The target is a ubiquinone-binding protein from Candidatus Mesenet.

Target sequence: MIYRYEDESPLNLAVHKLFEVIISIEKYPEFIPWCAAVNIVRKSHCKIIADVIASFKGIKGKYTCEVTFNLPSIQQNCLIEVRAVQGLFKYLHNVWELTPQDENRTIVKFFIEFEFKSPLFQKMFGIAYKHAQKKIISAFKKRIYLLT

Starting minibinder sequence: QSFIAYLLAIASSGGWTMDDFFELLMAFLDYMERKVEENEDDDDDDDEAWEELEEFFDAFEEAMEKNGLDPEEFRELINQ

Predicted complex (target, then binder):
């Protein structure tokens, strides 16, 4: 079963600050539910390769992701793309599009689409996916609120 | 609740294998799936389903340990 979600929200936050929250994936275990660990494998000026451990009650899923991006500016949209290249997902594609409105406001478009390799993880997520989505969205909103 | 508590109590008496625990997990997930499907309006049900999942997994790990089984080894099997 393929999961897909998208959203568009105006935020009272400068594009550079929002970019820093999204790209600092090594800090996700501090505030994203079920994100147990992130290990940066390689980092270059436009790409991050990371190993991620998701955990729920000791049930762990490991995956490697590739993050590609352009740097934020007030003159163009910033795109941050995440793809799973190995592990828990059959595929994962996540896109953040940050459109600055002015110095202190940004429109954020969020898209995610994924499928688990394991039928077991697919079934488990299907039981509680609304709760999981609510918790993850709330965690990002709370983290962003602390910056404003 | 009584279904899961009964099965976990039996499992805690010993003699269960990794395959037995896998079948128990599948039975629990089938039960939960039917329960969620029967409740179309799921504002309150989401929170209750989440709590039941958490309680099950806590008891499940304890029952495995009482059977001399390594919960980490089980988790590695299901991550494949």
């Amino acid at each position: 079963m393929i999961y897909r979600y998208e959203d568009e929200s105006p935020l009272n936050l400068a594009v550079h600050k929002l970019f820093e929250v999204i790209i600092s994936i090594e800090k996700y275990p501090e505030f994203i539910p079920w994100c147990a660990a992130v290990n940066i494998v390689r980092k270059s000026h436009c790409k991050i390769i990371a190993d991620v451990i998701a955990s729920f009650k000791g049930i762990k899923g490991k995956y490697t992701c590739e993050v590609t991006f352009n740097l934020p500016s007030i003159q163009q949209n910033c795109l941050i793309e995440v793809r799973a290249v190995q592990g828990l997902f059959k595929y994962l594609h996540n896109v953040w599009e940050l459109t600055p409105q002015d110095e202190n406001r940004t429109i954020v478009k969020f898209f995610i689409e994924f499928e688990f390799k394991s039928p077991l993880f697919q079934k488990m997520f299907g039981i509680a996916y609304k709760h999981a989505q609510k918790k993850i969205i709330s965690a990002f909103k709370k983290r962003i609120y602390l910056l404003t | 609740q009584s279904f899961i508590a009964y099965l976990l109590a039996i499992a805690s008496s010993g003699g269960w294998t990794m395959d037995d625990f896998f079948e128990l997990l599948m039975a629990f997930l089938d039960y939960m799936e039917r329960k969620v499907e029967e409740n179309e309006d799921d504002d309150d049900d989401d929170d209750e389903a989440w709590e039941e999942l958490e309680e099950f997994f806590d008891a499940f790990e304890e029952a495995m340990e009482k059977n001399g089984l390594d919960p980490e080894e089980f988790r590695e099997l299901i991550n494949q």

All structures and outcomes here are computed predictions, not experimental measurements.

Problem: The binder's Trp50, in helix 3, rests against target Trp34, Phe56, Ala128 and His131, and its Asn79, in helix 4, hydrogen-bonds to the target's Lys60 backbone. Do Trp50Arg and Asn79Asp undermine what the starting design does well?

Solution: Yes, predicted binding worsens. The mutant has no reliable placement on the target. Putting charged arginine in a largely aromatic patch is a plausible cause, though Asn79Asp may contribute.

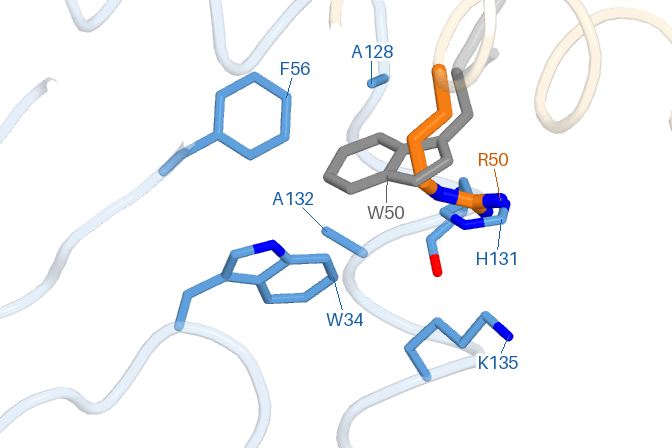
Trp50Arg, overlaid on the earlier pose near target Trp34, Phe56 and His131, with the old side chain gray, the new one orange and target residues blue. Each close-up shows one of several predicted models, with close polar atoms joined by dashes; the discussion ignores those that don't recur across predictions.

Problem: Leu29, in binder helix 2, contacts target Lys123, Met124 and Ile127, while binder Asp58 forms a salt bridge with target Lys57. Leu29Met with Asp58Asn: keep or toss?

Solution: Toss; modelled binding worsens. The binder's position becomes uncertain. Asparagine lacks the charge for a salt bridge and methionine is more flexible than leucine, so either could be responsible.

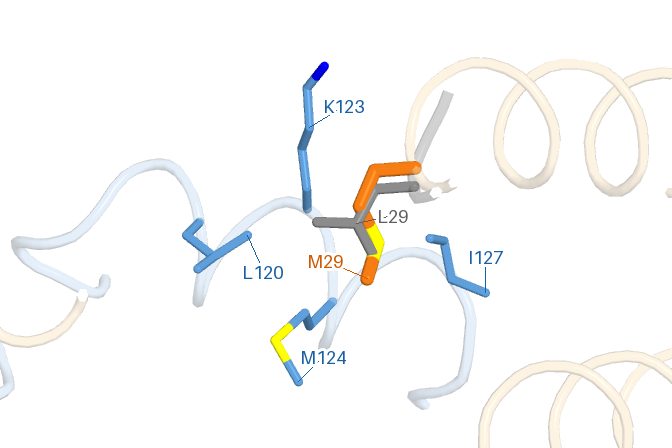
Leu29Met beside target Leu120, Lys123, Met124 and Ile127.

Problem: Pro71, in binder helix 4, makes no lasting contact with the target. What is the expected binding outcome of Pro71Lys?

Solution: Probably unchanged binding. Lysine finds no partner either, so the starting design stays.

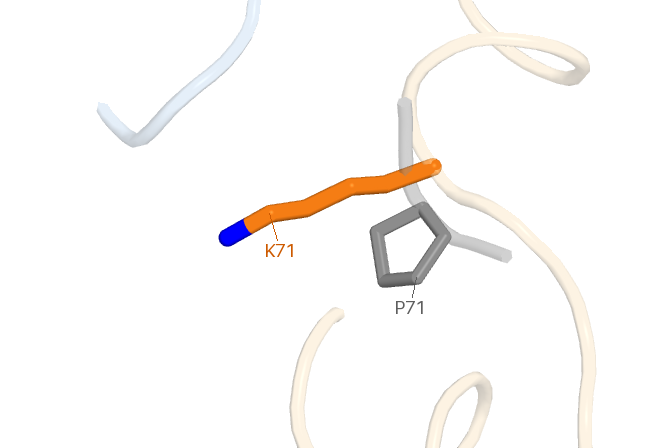
Pro71Lys, with no target residue close enough to draw.

Problem: Binder Phe57 lies against target Phe56, Lys57, Ile59 and Met124, and binder Arg75 against target Gly58 and Ile59. Do Phe57Gly and Arg75Ser weaken the design?

Solution: No, the mutant keeps pace in the prediction, but is not adopted. Gly57 only grazes target Lys57, while Ser75 hydrogen-bonds to the backbone of target Gly58 and Lys60. A loss and a gain may be cancelling.

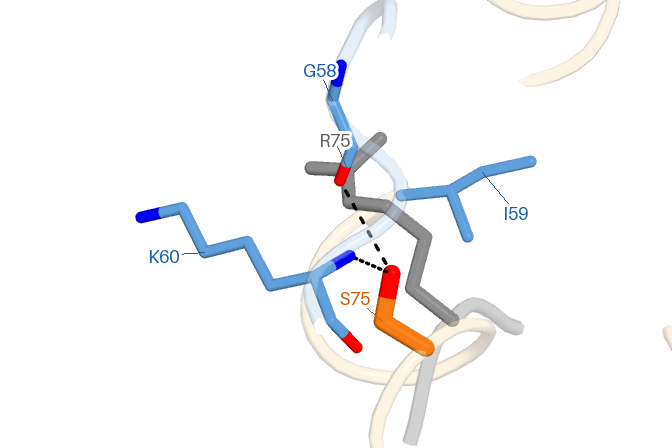
Arg75Ser beside target Gly58, Ile59 and Lys60.

Problem: Asn79Gly removes the binder side chain that hydrogen-bonds to the target's Lys60 backbone. Keep or toss?

Solution: Either; predicted binding is unaffected, and Asn79 stays. Glycine only brushes target Lys60 and Phe121. The bond seems dispensable, which points toward Trp50Arg as the trouble in the first mutant.

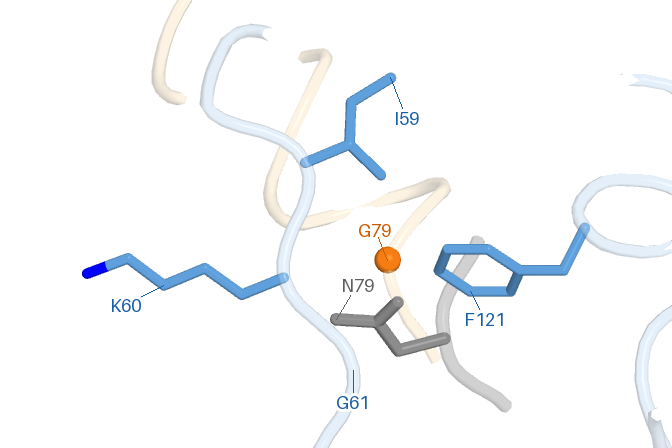
Asn79Gly near target Lys60 and Phe121.

Problem: In binder helix 3, Trp50 occupies the patch around target Trp34 and Phe56, while Glu61 has no regular partner. What is expected of Trp50Phe with Glu61Met?

Solution: Probably improved binding, making this the best design so far. Phe50 keeps all of tryptophan's partners, Met61 lightly touches target Ile59, and binder Arg75 gains a hydrogen bond to the target's Lys57 backbone. The smaller ring may fit better, or methionine may suit its nonpolar neighbour; the pair cannot be separated.

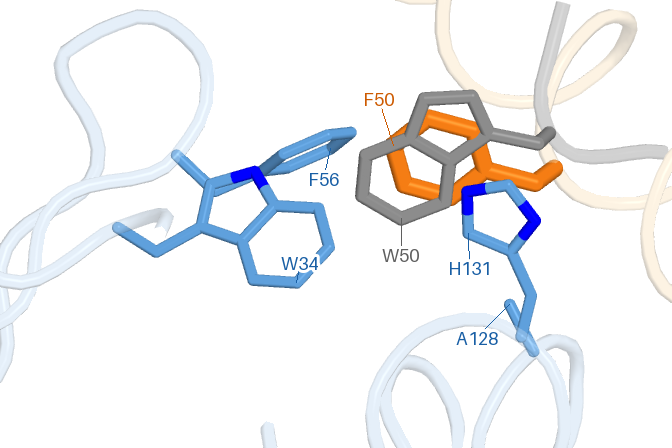
Trp50Phe among target Trp34, Phe56, Ala128 and His131.

Problem: Binder Arg75 now bonds to the target's Lys57 backbone and leans on target Gly58. Does Arg75Ser alone undermine the best design so far?

Solution: No, it builds on it in the prediction and is carried forward. Serine hydrogen-bonds to the backbone of target Gly58 and Lys60. Binder Glu72 gains a salt bridge with target Lys60, and binder Phe74 reaches target Ile59. The short side chain probably lets helix 4 settle closer, while removing a positive charge near target lysines.

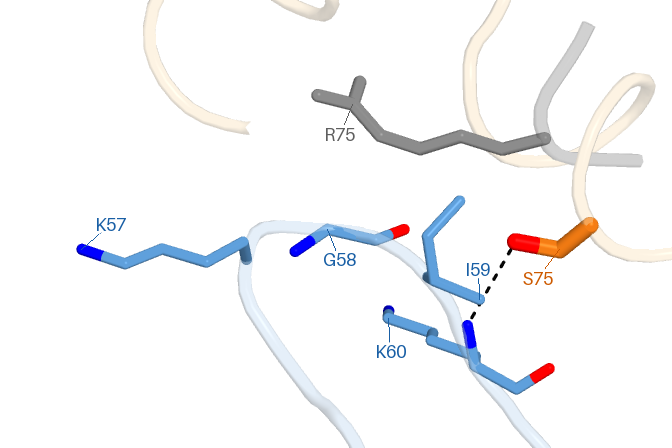
Arg75Ser alongside target Lys57, Gly58, Ile59 and Lys60.

Problem: Binder Glu54 contacts target Phe56 and Lys57, and binder Ser75 holds the target backbone at Gly58 and Lys60. Glu54Gln with Ser75Gly: keep or toss?

Solution: Toss; computed binding worsens. Gln54 keeps the same neighbours, but Gly75 loses its hold. The missing hydroxyl is the likelier cause, although removing a negative charge beside target Lys57 could also matter.

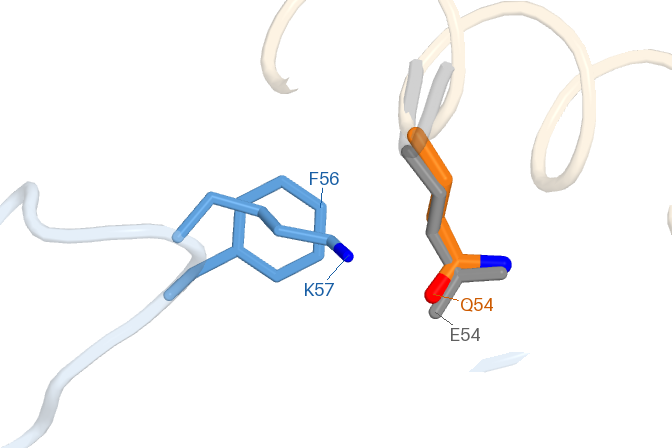
Glu54Gln beside target Phe56 and Lys57.

Problem: Binder Asp47 hydrogen-bonds to target His131 and pairs with target Lys134. Binder Leu53 touches target Ile127, and binder Ile78 contacts target Ile59, Leu120 and, through its backbone, Ser118. What is expected of Asp47Tyr, Leu53Gln and Ile78Asp?

Solution: Probably greatly diminished binding. No dependable pose emerges. The mutant gives up a charge pair and turns two hydrophobic contacts polar, and any of these could do the damage.

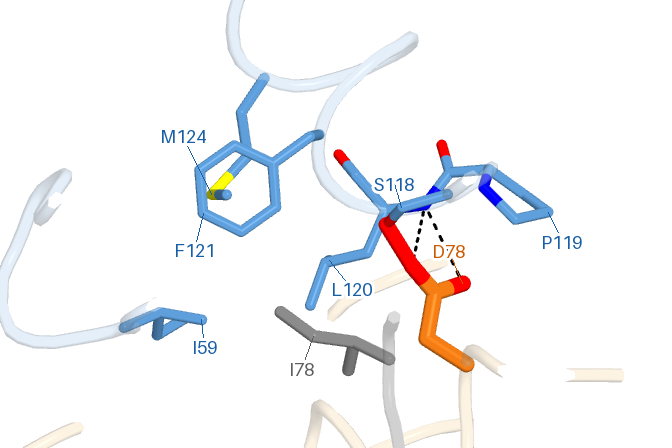
Ile78Asp near target Ile59, Ser118, Leu120 and Phe121.

Problem: Val36, in binder helix 2, only skims target Ile127. Does Val36Met set the design back?

Solution: No, predicted binding holds level, and valine stays. The longer methionine rests against target Ile127, but that extra contact apparently adds little.

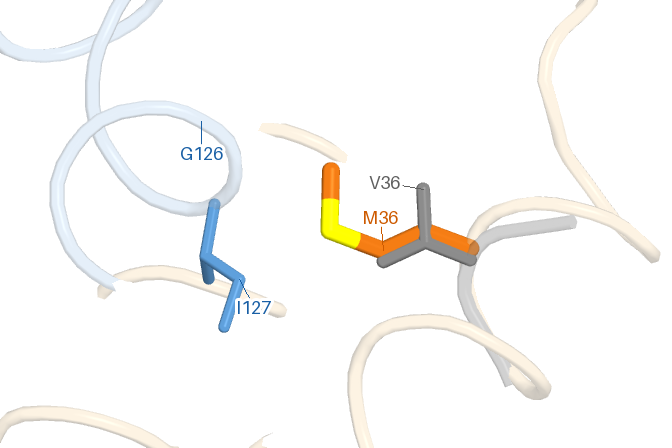
Val36Met beside target Gly126 and Ile127.

Problem: Binder Asp46 touches target Lys130 and bonds to its backbone. Binder Phe57 contacts target Phe56, Lys57, Ile59 and Met124, and binder Ile78 meets target Ile59, Ser118 and Leu120. Asp46Glu, Phe57Leu and Ile78Ala: keep or toss?

Solution: Keep; modelled binding improves, and all three enter the best design so far. Glu46 still touches target Lys130 without the bond, Leu57 retains target Phe56 and Lys57, and Ala78 retains target Ser118 and Leu120. Binder Met26 now reaches target Leu120 and Lys123. Less bulk may let the helices seat better, but no single replacement can be credited.

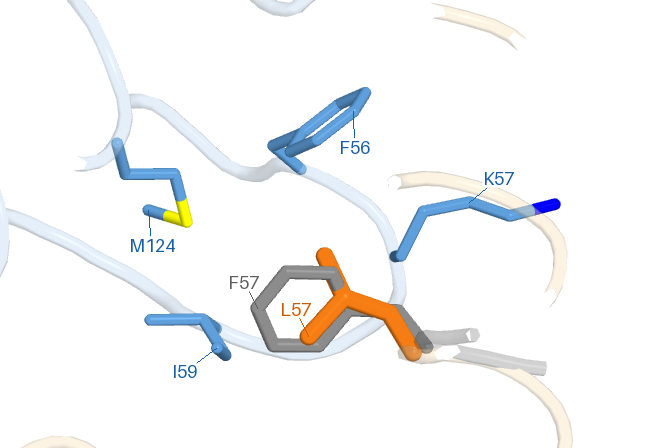
Phe57Leu near target Phe56, Lys57, Ile59 and Met124.

Problem: Binder Leu29 nestles among target Leu120, Lys123, Met124 and Ile127, and binder Glu46 touches target Lys130. What is expected of Leu29Lys with Glu46Gln?

Solution: Probably much weaker binding. Lys29 contacts only target Lys123, and the salt bridge from binder Asp30 to that lysine disappears. Gln46 gains hydrogen bonds to the target backbone, so suspicion falls mainly on placing a positive charge in a hydrophobic site beside another lysine.

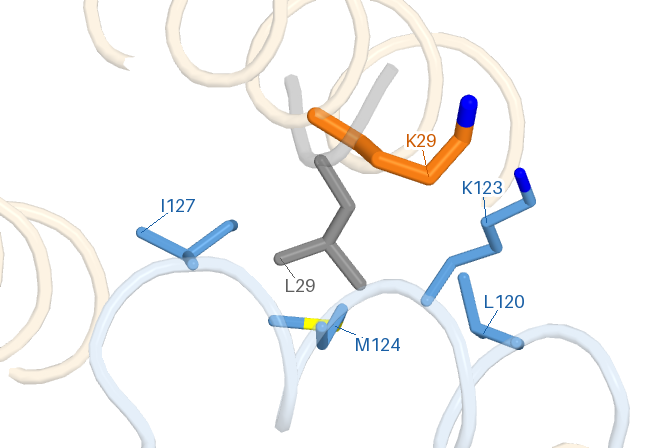
Leu29Lys among target Leu120, Lys123, Met124 and Ile127.

Problem: Binder Val36 still just grazes target Ile127. Does Val36Met harm the updated design?

Solution: No, it keeps pace in the prediction and is left out. Methionine again makes fuller contact with target Ile127 without evident benefit.

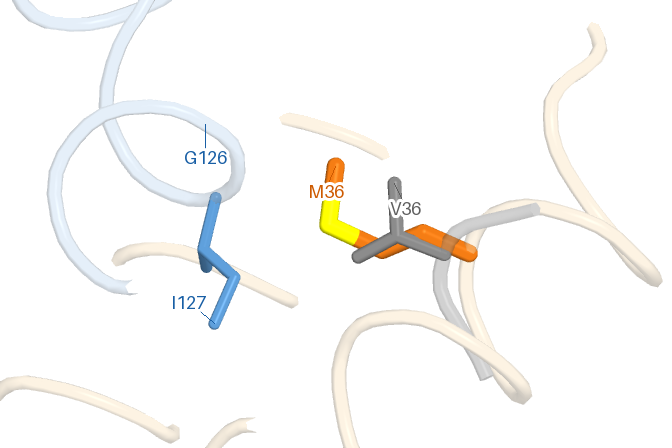
Val36Met in the updated binder, near target Gly126 and Ile127.

Problem: Binder Phe22 touches target Leu120, binder Met32 touches target Ile127, and binder Asn79 meets target Phe121 and the Lys60 backbone. Phe22Lys, Met32Leu and Asn79Gln: keep or toss?

Solution: Either; computed binding is about the same, so none is adopted. Lys22 largely lets go of target Leu120, Leu32 keeps target Ile127, and Gln79 bonds to the target's Lys62 backbone instead. These positions seem tolerant, though effects could offset each other.

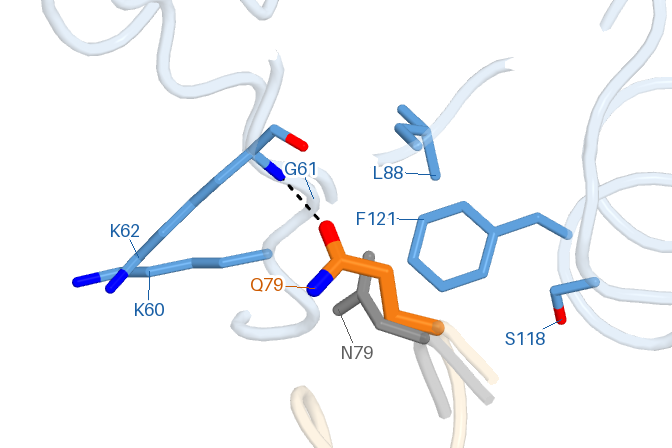
Asn79Gln near target Lys60, Gly61, Lys62 and Phe121.

Problem: Tyr31, in binder helix 2, has no consistent target contact. What is expected of Tyr31Asp?

Solution: Probably unchanged binding. Aspartate also stays clear of the interface, and tyrosine is retained.

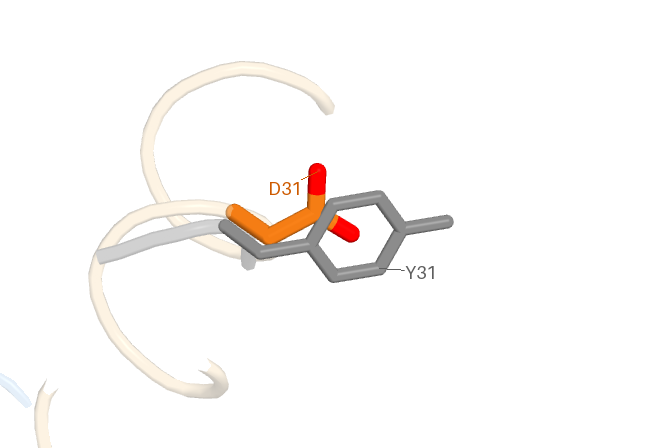
Tyr31Asp, with no target residue near enough to show.

Problem: Ser2, in binder helix 1, has no steady target partner, while binder Leu25 touches target Leu120. Do Ser2Thr and Leu25Met undercut the design?

Solution: No, predicted binding is similar, and neither is carried forward. Thr2 remains unengaged, and Met25 supplies a comparable hydrophobic contact with target Leu120.

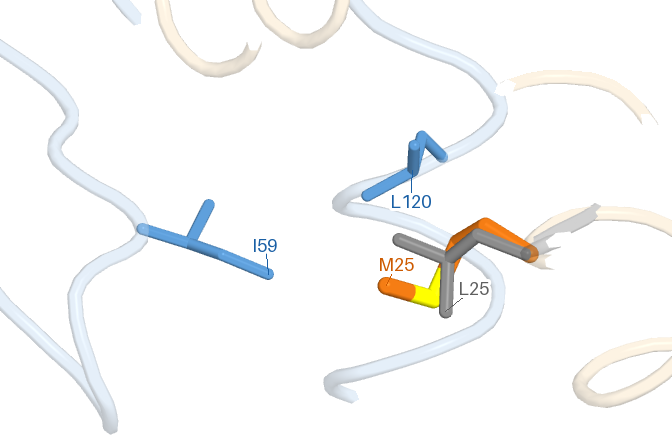
Leu25Met near target Ile59 and Leu120.

Problem: Binder Leu25 touches target Leu120, binder Asp58 pairs with target Lys57, and the binder's terminal Gln80 brushes target Ser118 and Pro119. Leu25Tyr, Asp58Tyr and Gln80Met: keep or toss?

Solution: Toss; modelled binding worsens. Tyr25 still meets target Leu120 and Met80 skims target Ser118, but Tyr58 has no partner. The lost salt bridge is a reasonable suspect, as with Asp58Asn, though the bulk of Tyr25 may also disturb helix 2.

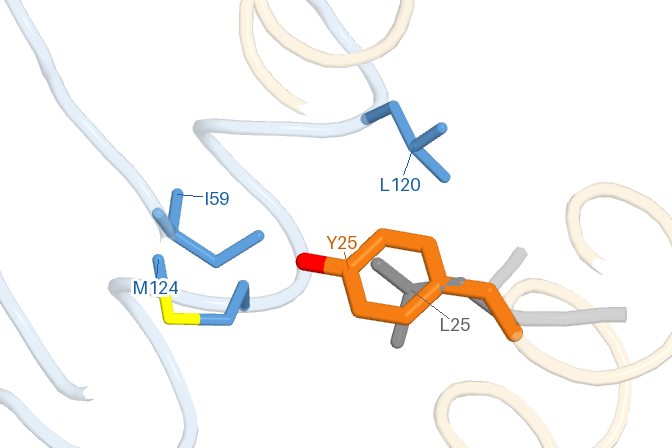
Leu25Tyr near target Ile59, Leu120 and Met124.

Problem: Binder Glu33 lies against target Lys123 and forms a salt bridge with it. What is expected of Glu33Val?

Solution: Probably unchanged binding, so glutamate stays. Valine contacts target Lys123 and Ile127. That packing may offset the lost charge, especially as binder Asp30 still pairs with the lysine.

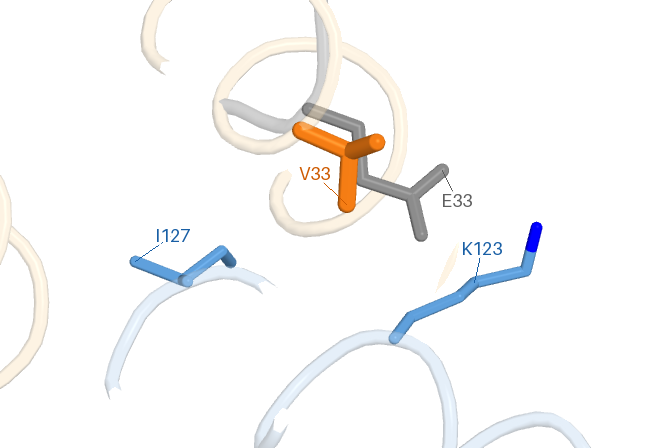
Glu33Val beside target Lys123 and Ile127.

Problem: Binder Met26 contacts target Leu120 and Lys123, binder Leu53 contacts target Phe56, Met124 and Ile127, and binder Phe74 touches target Ile59. Do Met26Ile, Leu53Trp and Phe74Tyr undermine the best design so far?

Solution: Yes, predicted binding falls sharply. Trp53 adds target Phe125, Ala128 and a bond to the Met124 backbone, but Ile26 loosens, Tyr74 leaves target Ile59, and binder Leu29 loses target Leu120 and Ile127. The large ring may wedge the surfaces apart, although all three replacements could contribute.

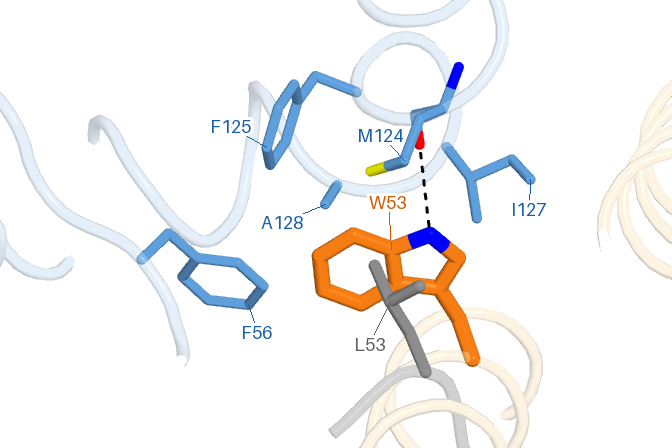
Leu53Trp among target Phe56, Met124, Phe125, Ile127 and Ala128.

The best design overall carries Asp46Glu, Trp50Phe, Phe57Leu, Glu61Met, Arg75Ser and Ile78Ala. It is predicted to bind far better than the start, with a confidently modelled interface.

Final sequence: QSFIAYLLAIASSGGWTMDDFFELLMAFLDYMERKVEENEDDDDDEDEAFEELEEFLDAFMEAMEKNGLDPEEFSELANQ

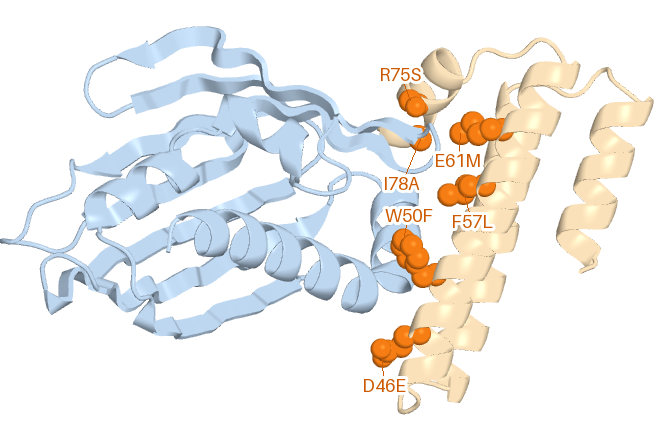
The final complex, with the target pale blue, the binder pale orange and side chains that differ from the start as orange spheres.

The predictions favor a hydrophobic centre of moderate bulk. Binder Met26 and Leu29 cover the target helix around Leu120 and Lys123, Leu53 spans target Phe56, Met124 and Ile127, and Phe50 supplies a ring to the patch at target Trp34 and His131. Binder Leu57, Met61 and Phe74 extend this cover along target Phe56 to Ile59. In helix 4, they favor small residues: serine at 75 to bond with the target backbone, the one gain traced to a single replacement, and alanine at 78 against target Leu120.

Around this centre, the favored design sets acids against the target's lysines: binder Asp30 and Glu33 with Lys123, Asp47 with Lys134, Asp58 with Lys57, and Glu72 with Lys60. Binder positions 31, 33, 36, 71 and 79 tolerate the single replacements tried. The predictions argue against charge at binder positions 29, 50 and 78, a polar or oversized residue at 53, and loss of Asp58 or the Ser75 hydroxyl, though each warning comes from mutants with several replacements.